The binder covers a stretch of strands and loops on the FeoA-like domain protein of a Staphylococcaceae ferrous iron transporter, along with one side of a helix. This surface mixes lysines and arginines with hydrophobic side chains and exposed backbone.

Target sequence: MVHAANAEKGLTYKITSINFENTMLAHRLSALGFTIGSKIKVRQKFFMKGPCTLEMNGQCIGIRHCDACKIMLEQADA

The starting antibody Fv: VH: QVQLVQSGAEVKKPGSSVKVSCKASGYTFTKYNINWVRQAPGQGLEWMGEIDPDDDVTYYNEKFKAKATITADKSTSTAYMELSSLRSEDTAVYYCARMRYGGENDKDYWGQGTTVTVSS VL: DIQMTQSPSSLSASVGDRVTITCRASQDIEDFLNWYQQKPGKAPKLLIYYADRLESGVPSRFSGSGSGTDFTFTISSLQPEDIATYFCQQRFLTPYTFGGGTKVEIK

Modelled complex:
Amino acid sequence: MVHAANAEKGLTYKITSINFENTMLAHRLSALGFTIGSKIKVRQKFFMKGPCTLEMNGQCIGIRHCDACKIMLEQADA
Amino acid sequence: QVQLVQSGAEVKKPGSSVKVSCKASGYTFTKYNINWVRQAPGQGLEWMGEIDPDDDVTYYNEKFKAKATITADKSTSTAYMELSSLRSEDTAVYYCARMRYGGENDKDYWGQGTTVTVSS
Amino acid sequence: DIQMTQSPSSLSASVGDRVTITCRASQDIEDFLNWYQQKPGKAPKLLIYYADRLESGVPSRFSGSGSGTDFTFTISSLQPEDIATYFCQQRFLTPYTFGGGTKVEIK
Repeated sequence: MVHAANAEKGLTYKITSINFENTMLAHRLSALGFTIGSKIKVRQKFFMKGPCTLEMNGQCIGIRHCDACKIMLEQADA
Repeated sequence: QVQLVQSGAEVKKPGSSVKVSCKASGYTFTKYNINWVRQAPGQGLEWMGEIDPDDDVTYYNEKFKAKATITADKSTSTAYMELSSLRSEDTAVYYCARMRYGGENDKDYWGQGTTVTVSS
Repeated sequence: DIQMTQSPSSLSASVGDRVTITCRASQDIEDFLNWYQQKPGKAPKLLIYYADRLESGVPSRFSGSGSGTDFTFTISSLQPEDIATYFCQQRFLTPYTFGGGTKVEIK
């Protein structure tokens, strides 16, 4: 099972689900275009509960590890 | 030990260009982004952009997108920032930095700064 | 872009005083906020990351707190070597903007 916290850096993924309890964060991600079906890349991650940086459309957003684990992905074409 | 060493001070005429270098050592250059930060005399810090040297993908602050070109050379572990069409307002100290992205073993490293002076 | 409003722009305090600096973000940045110290002629030095985590080698008199939009940086007992300008920077969303800075001086 692939989520944003365990995805491989630099590969393109498609968001399949977002399971946040924090609806404000979900709204903000949606407003930035991070929604189900969006293609994204993980640009920076750190081992063991480090934050992630997600990239879409030339913009990067930081995501806490606990939230990144709730963004489900499948590998996609570039 | 990690080091970022920048090229020396430059004095330039308006309308010219300048290319500042940032030589990295002490770590695997392609594993960390290089950020560029500007500080005009007596002013605060401005993030200009960053590059991922692994695949040369760059992110710019829109304010500087037409002014700056950020590149990297993996073979020499050196990042560059070129400023075009220089004006007196471009007089500043320019820093490169490997900024902390989180994680317990990550650290922040800065170059010494490069002063660029634009005068007629 | 996320605007970072830092206050005050300058302050003077005595050795031993508690110093407090604030940053307000124009949007929720969770805890993706760093605090930097800059002495004249030197590159900035990271003191605090993720709003409240102390960088290695940084004295414990420095601390940070806050999340969302309102953040506080504190020097619990000001020392002479703490004369510097302090900046916040958000790293939640590119461009990674800095606050305007706070110049700290000794009376």

Residues are numbered sequentially along each chain, not by an antibody scheme, and binder residues are marked heavy or light. None of these binders was made or tested; all structures and binding effects are predictions. Each variant is built on, and compared with, the best design so far.

## Variant 1

Problem: Is heavy Y101→N predicted to weaken binding?

Solution: No, modelled binding looks unaffected. In this CDR-H3 position, asparagine rests against target Q44 as tyrosine does, suggesting that the contact needs no aromatic ring. The starting design stays.

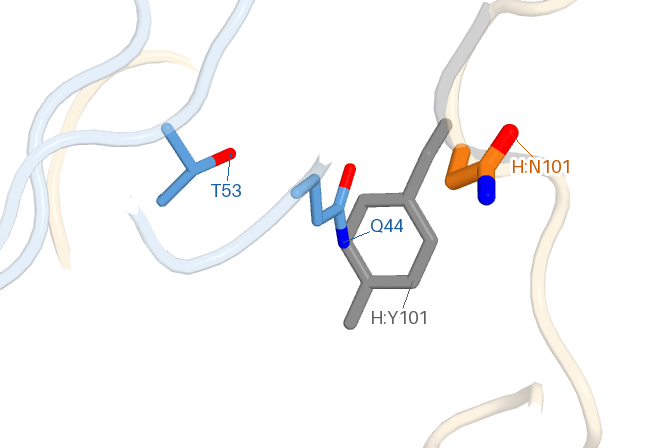
Heavy Y101→N, with the old side chain gray, the new one orange, and target Q44 and T53 blue. Throughout, dashed lines are the polar contacts of just the one model drawn; the discussion ignores those that don't recur across predictions.

## Variant 2

Problem: Can light D31→E be regarded as beneficial for engaging the target?

Solution: No, it is predicted to be inconsequential and is not kept. The CDR-L1 aspartate forms a salt bridge with target R64, which the longer glutamate only grazes. That bridge seems dispensable here.

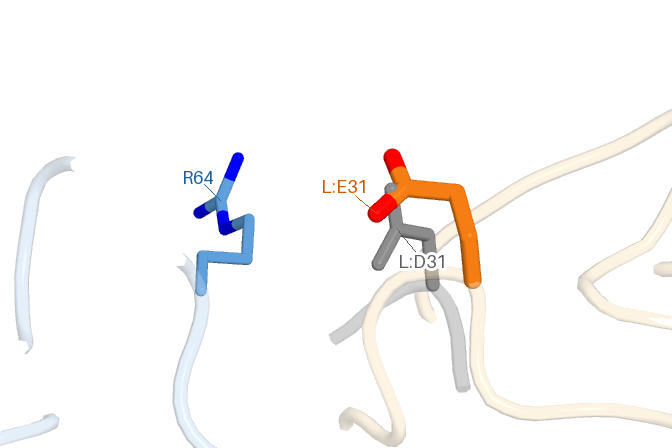
Light D31→E beside target R64.

## Variant 3

Problem: Predict the direction in which heavy E104→S shifts affinity.

Solution: Neither direction; computed affinity is about the same. Neither side chain makes lasting target contact from this CDR-H3 position, which probably explains the indifference. Glutamate stays.

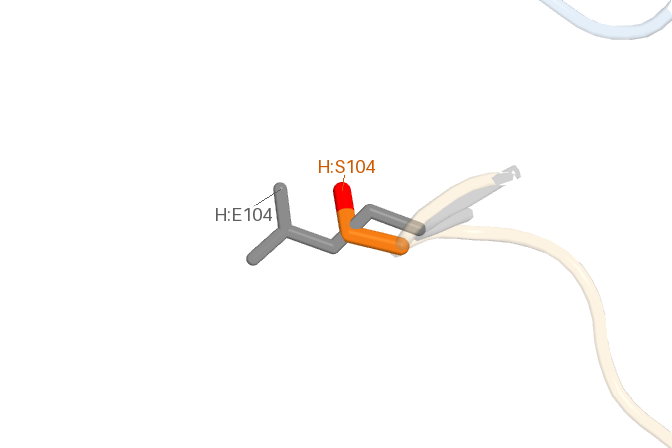
Heavy E104→S, with no target residue near enough to draw.

## Variant 4

Problem: Would leaving heavy D56→G / heavy G103→Y / light D31→G off the panel mean missing a better binder?

Solution: No, it is predicted to bind about the same and is set aside. Heavy Y103 lies against target G50 and P51, where glycine only brushes F46 and P51. Light G31 gives up the bridge to target R64. Heavy position 56 stays out of contact, although neighbouring heavy V57 now meets target R43. Gains and losses may cancel, or each may matter little.

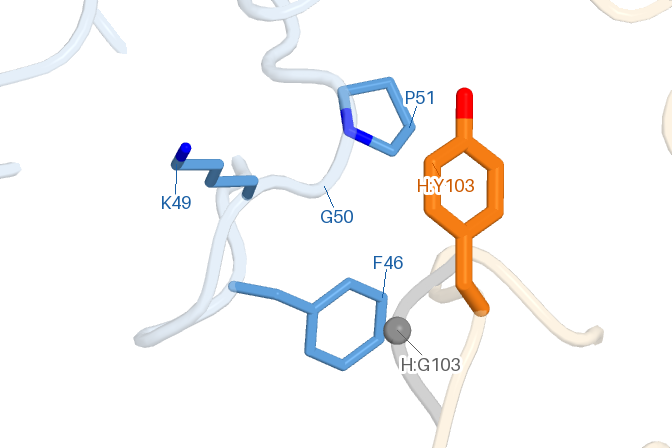
Heavy G103→Y with target F46, K49, G50 and P51.

## Variant 5

Problem: With heavy D52→H / heavy N105→H / light F32→V, is binding tightened or loosened?

Solution: Greatly loosened in the prediction, so the variant is discarded. It has no reliable bound structure, leaving only the old contacts as clues. Heavy D52 in CDR-H2 pairs with target K9 and R43, light F32 covers target P51, G62, I63 and R64, and heavy N105 has no stable partner. Losing the charge or the broad ring could be responsible.

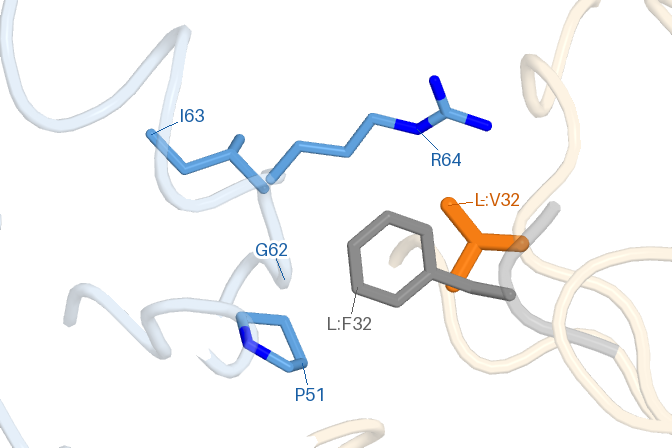
Light F32→V with target P51, G62, I63 and R64.

## Variant 6

Problem: Does heavy G102→N weaken binding?

Solution: No, predicted binding holds steady. Glycine in this CDR-H3 position skims target F46 and P51, whereas asparagine settles against F46. The added contact brings no evident benefit, and glycine stays.

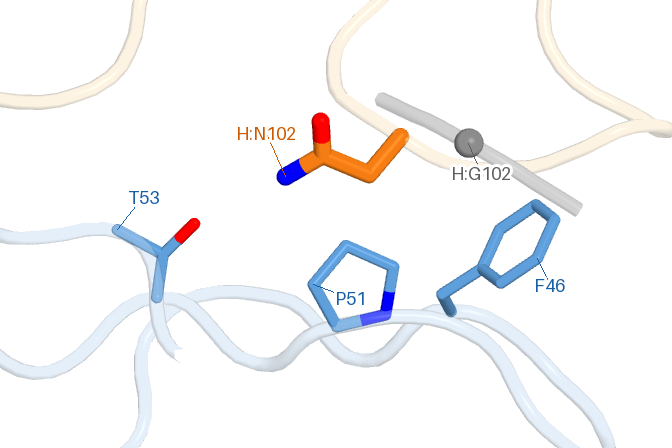
Heavy G102→N with target F46, P51 and T53.

## Variant 7

Problem: Can heavy D52→N / heavy Y59→F / heavy G102→T be considered beneficial?

Solution: No, it is predicted to be severely detrimental and is rejected, with no trustworthy complex to inspect. Asparagine removes the charge facing target K9 and R43. Phenylalanine lacks the hydroxyl that hydrogen-bonds to target R43 and E55, and threonine adds bulk near target F46 and P51. Their effects cannot be separated.

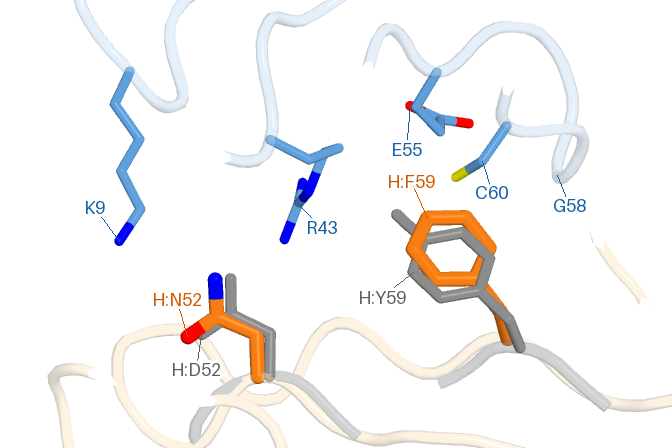
Heavy Y59→F / heavy D52→N with target K9, R43, E55, G58 and C60.

## Variant 8

Problem: Which way should heavy G102→A shift affinity?

Solution: Neither way; expected affinity is essentially unchanged. Alanine only brushes target F46, much as glycine does. As with asparagine, there seems to be room but no reward, so it is not adopted.

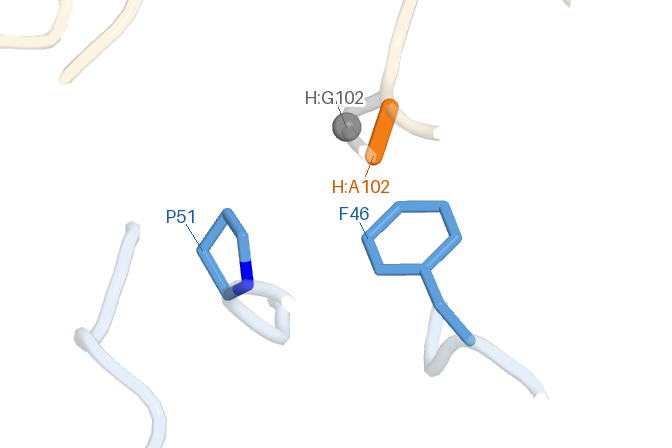
Heavy G102→A with target F46 and P51.

## Variant 9

Problem: Would skipping heavy Y59→R / light D31→R / light L93→H mean overlooking a better binder?

Solution: No, drop it; predicted binding declines sharply, and its placement is uncertain. One arginine replaces a tyrosine bonded to target R43 and E55, and the other replaces an acid paired with target R64, so both risk repulsion from target arginines. Histidine puts a polar ring where leucine meets target L32, Q59 and I61. Any of these could contribute.

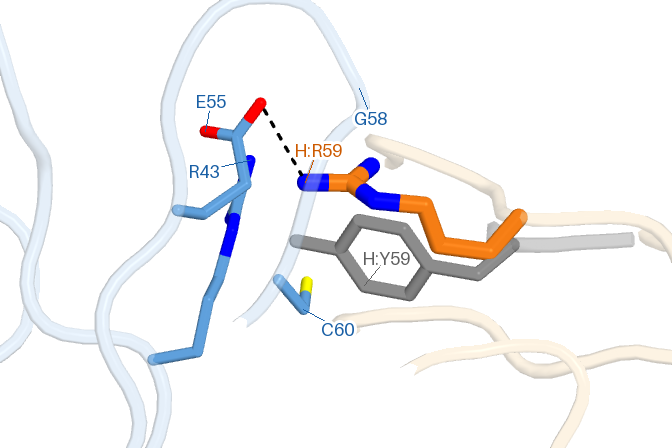
Heavy Y59→R with target R43, E55, G58 and C60.

## Variant 10

Problem: Does heavy G103→R / light E30→L / light F92→Y tighten or loosen binding?

Solution: It loosens modelled binding greatly and is abandoned. No dependable complex emerges, so the cause is unresolved. Arginine brings bulk and charge near target F46 and P51, while leucine forfeits a bridge to target R64. Tyrosine adds a hydroxyl where light F92, in CDR-L3, sits against target R28 and I61.

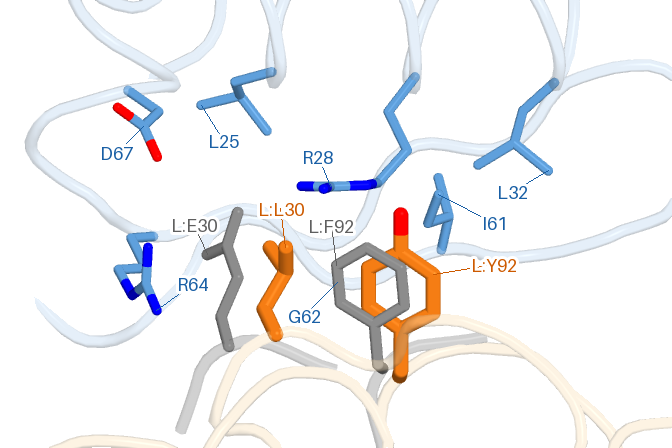
Light F92→Y / light E30→L with target L25, R28, L32, I61, G62, R64 and D67.

## Variant 11

Problem: Is binding weakened by heavy E104→R?

Solution: No, computed binding looks unaffected. Even with its charge reversed, this position has no lasting target partner. Elsewhere, heavy V57 gains contact with target R43, and heavy Y59 loses contact with target G58. The substitution is not retained.

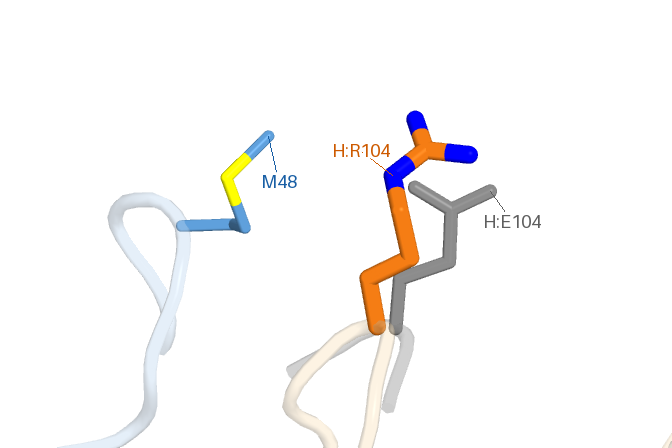
Heavy E104→R with target M48.

## Variant 12

Problem: Does heavy D52→W / heavy G102→I / light F92→D benefit target engagement?

Solution: No, it is predicted to be highly detrimental and is discarded, yielding no credible bound arrangement. Tryptophan cannot form the salt bridges to target K9 and R43, and isoleucine may crowd target F46. Aspartate removes the ring lying on target R28 and I61. No single culprit is isolated.

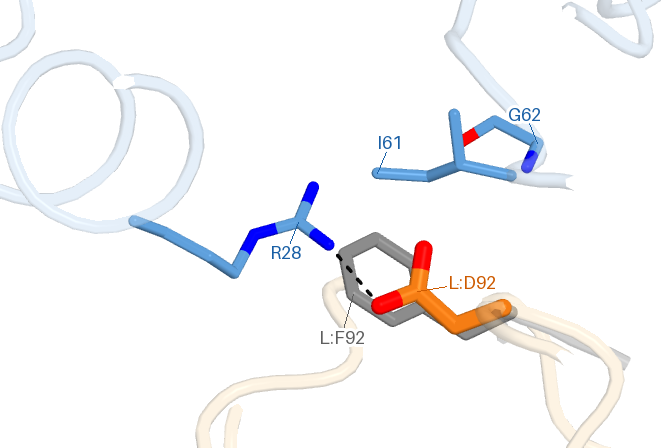
Light F92→D with target R28, I61 and G62.

## Variant 13

Problem: Predict how light E30→Q shifts affinity.

Solution: Upward; predicted affinity rises. The CDR-L1 glutamate bridges to target R64 but also sits near negatively charged target D67. Neutral glutamine still lies against R64, probably preserving useful contact while relieving repulsion. This becomes the best design so far.

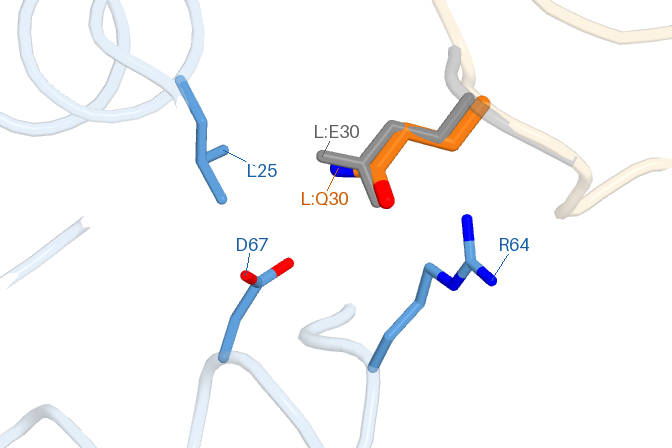
Light E30→Q with target L25, R64 and D67.

## Variant 14

Problem: Would omitting heavy D52→G mean missing a better binder?

Solution: No, leave it out; modelled binding declines. Glycine loses the bridges to target K9 and R43. Heavy D54 picks up K9 and heavy V57 makes a backbone hydrogen bond to R43, but these apparently fail to compensate. Light R53 also comes near like-charged target R64. This isolated substitution suggests that losing heavy D52 contributes to the declines in variants 5, 7 and 12.

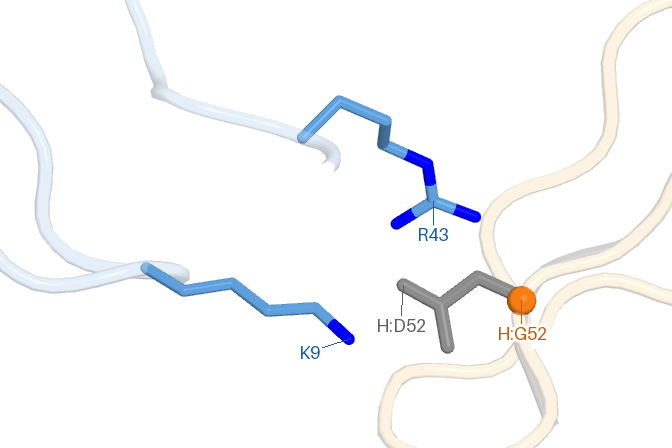
Heavy D52→G with target K9 and R43.

## Variant 15

Problem: With heavy T58→V / heavy Y59→A / light D31→E, is binding tightened or loosened?

Solution: Tightened, according to the prediction, and all three carry forward. With light Q30 in place, light D31 scarcely reaches target R64, whereas the longer glutamate forms a salt bridge. The contrast with variant 2 suggests that context matters.

Heavy A59 gives up tyrosine's hydrogen bond to target R43 and its packing against E55, G58 and C60. Both it and heavy V58, a position previously out of contact, just graze target G58. Meanwhile, heavy D55 bridges to target K41, heavy Y101 meets target K9, and light F32 meets target F46. The interface may be resettling, but no substitution earns sole credit.

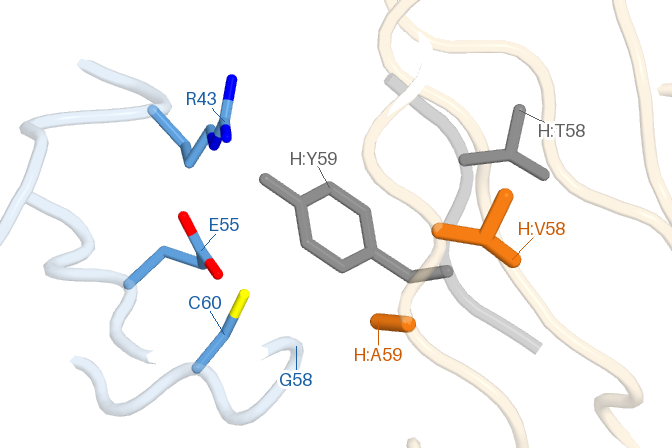
Heavy Y59→A / heavy T58→V with target R43, E55, G58 and C60.

## Variant 16

Problem: Does heavy D108→E weaken binding?

Solution: No, it strengthens predicted binding and is kept. Neither acid steadily touches the target from this CDR-H3 position, so direct contact cannot explain the gain. New hydrogen bonds from heavy N33 and Y101 to the backbone of target R43 and K9, respectively, suggest an indirect effect on loop positioning.

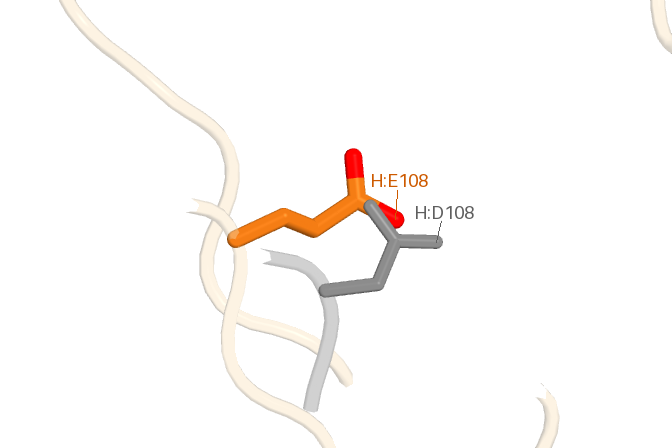
Heavy D108→E, with no target residue close enough to show.

## What the target favors

The best design overall carries light E30→Q / light D31→E / heavy T58→V / heavy Y59→A / heavy D108→E and is predicted to bind far better than the start.

Final sequence: VH: QVQLVQSGAEVKKPGSSVKVSCKASGYTFTKYNINWVRQAPGQGLEWMGEIDPDDDVVAYNEKFKAKATITADKSTSTAYMELSSLRSEDTAVYYCARMRYGGENDKEYWGQGTTVTVSS VL: DIQMTQSPSSLSASVGDRVTITCRASQDIQEFLNWYQQKPGKAPKLLIYYADRLESGVPSRFSGSGSGTDFTFTISSLQPEDIATYFCQQRFLTPYTFGGGTKVEIK

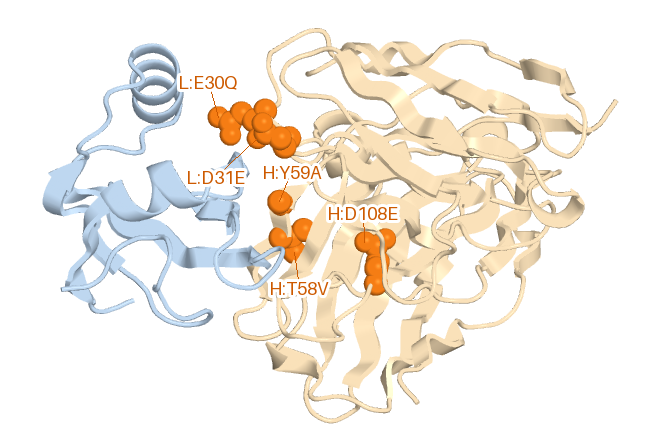
The final complex, with the target pale blue, the binder pale orange and substituted side chains as orange spheres.

The predictions favor acids facing target K9, K41 and R43, supplied by heavy D52 and D55, with direct evidence for D52. Near target R64 and D67, they favor neutral glutamine at light 30, with glutamate at light 31 providing the salt bridge.

The best model retains aromatic light F32 and F92 and hydrophobic light L93 over target P51, I63, I61 and L32, although these are changed only in combinations. Light F92 and T94 also pair their backbones with target G62 and C60. Heavy 101 to 104 tolerate several substitutions without gain, and heavy 59 can be small in the final context.

The predictions argue against removing the charge of heavy D52 and, less certainly, against stripping the light chain's hydrophobic contacts or placing arginine opposite target R43 and R64.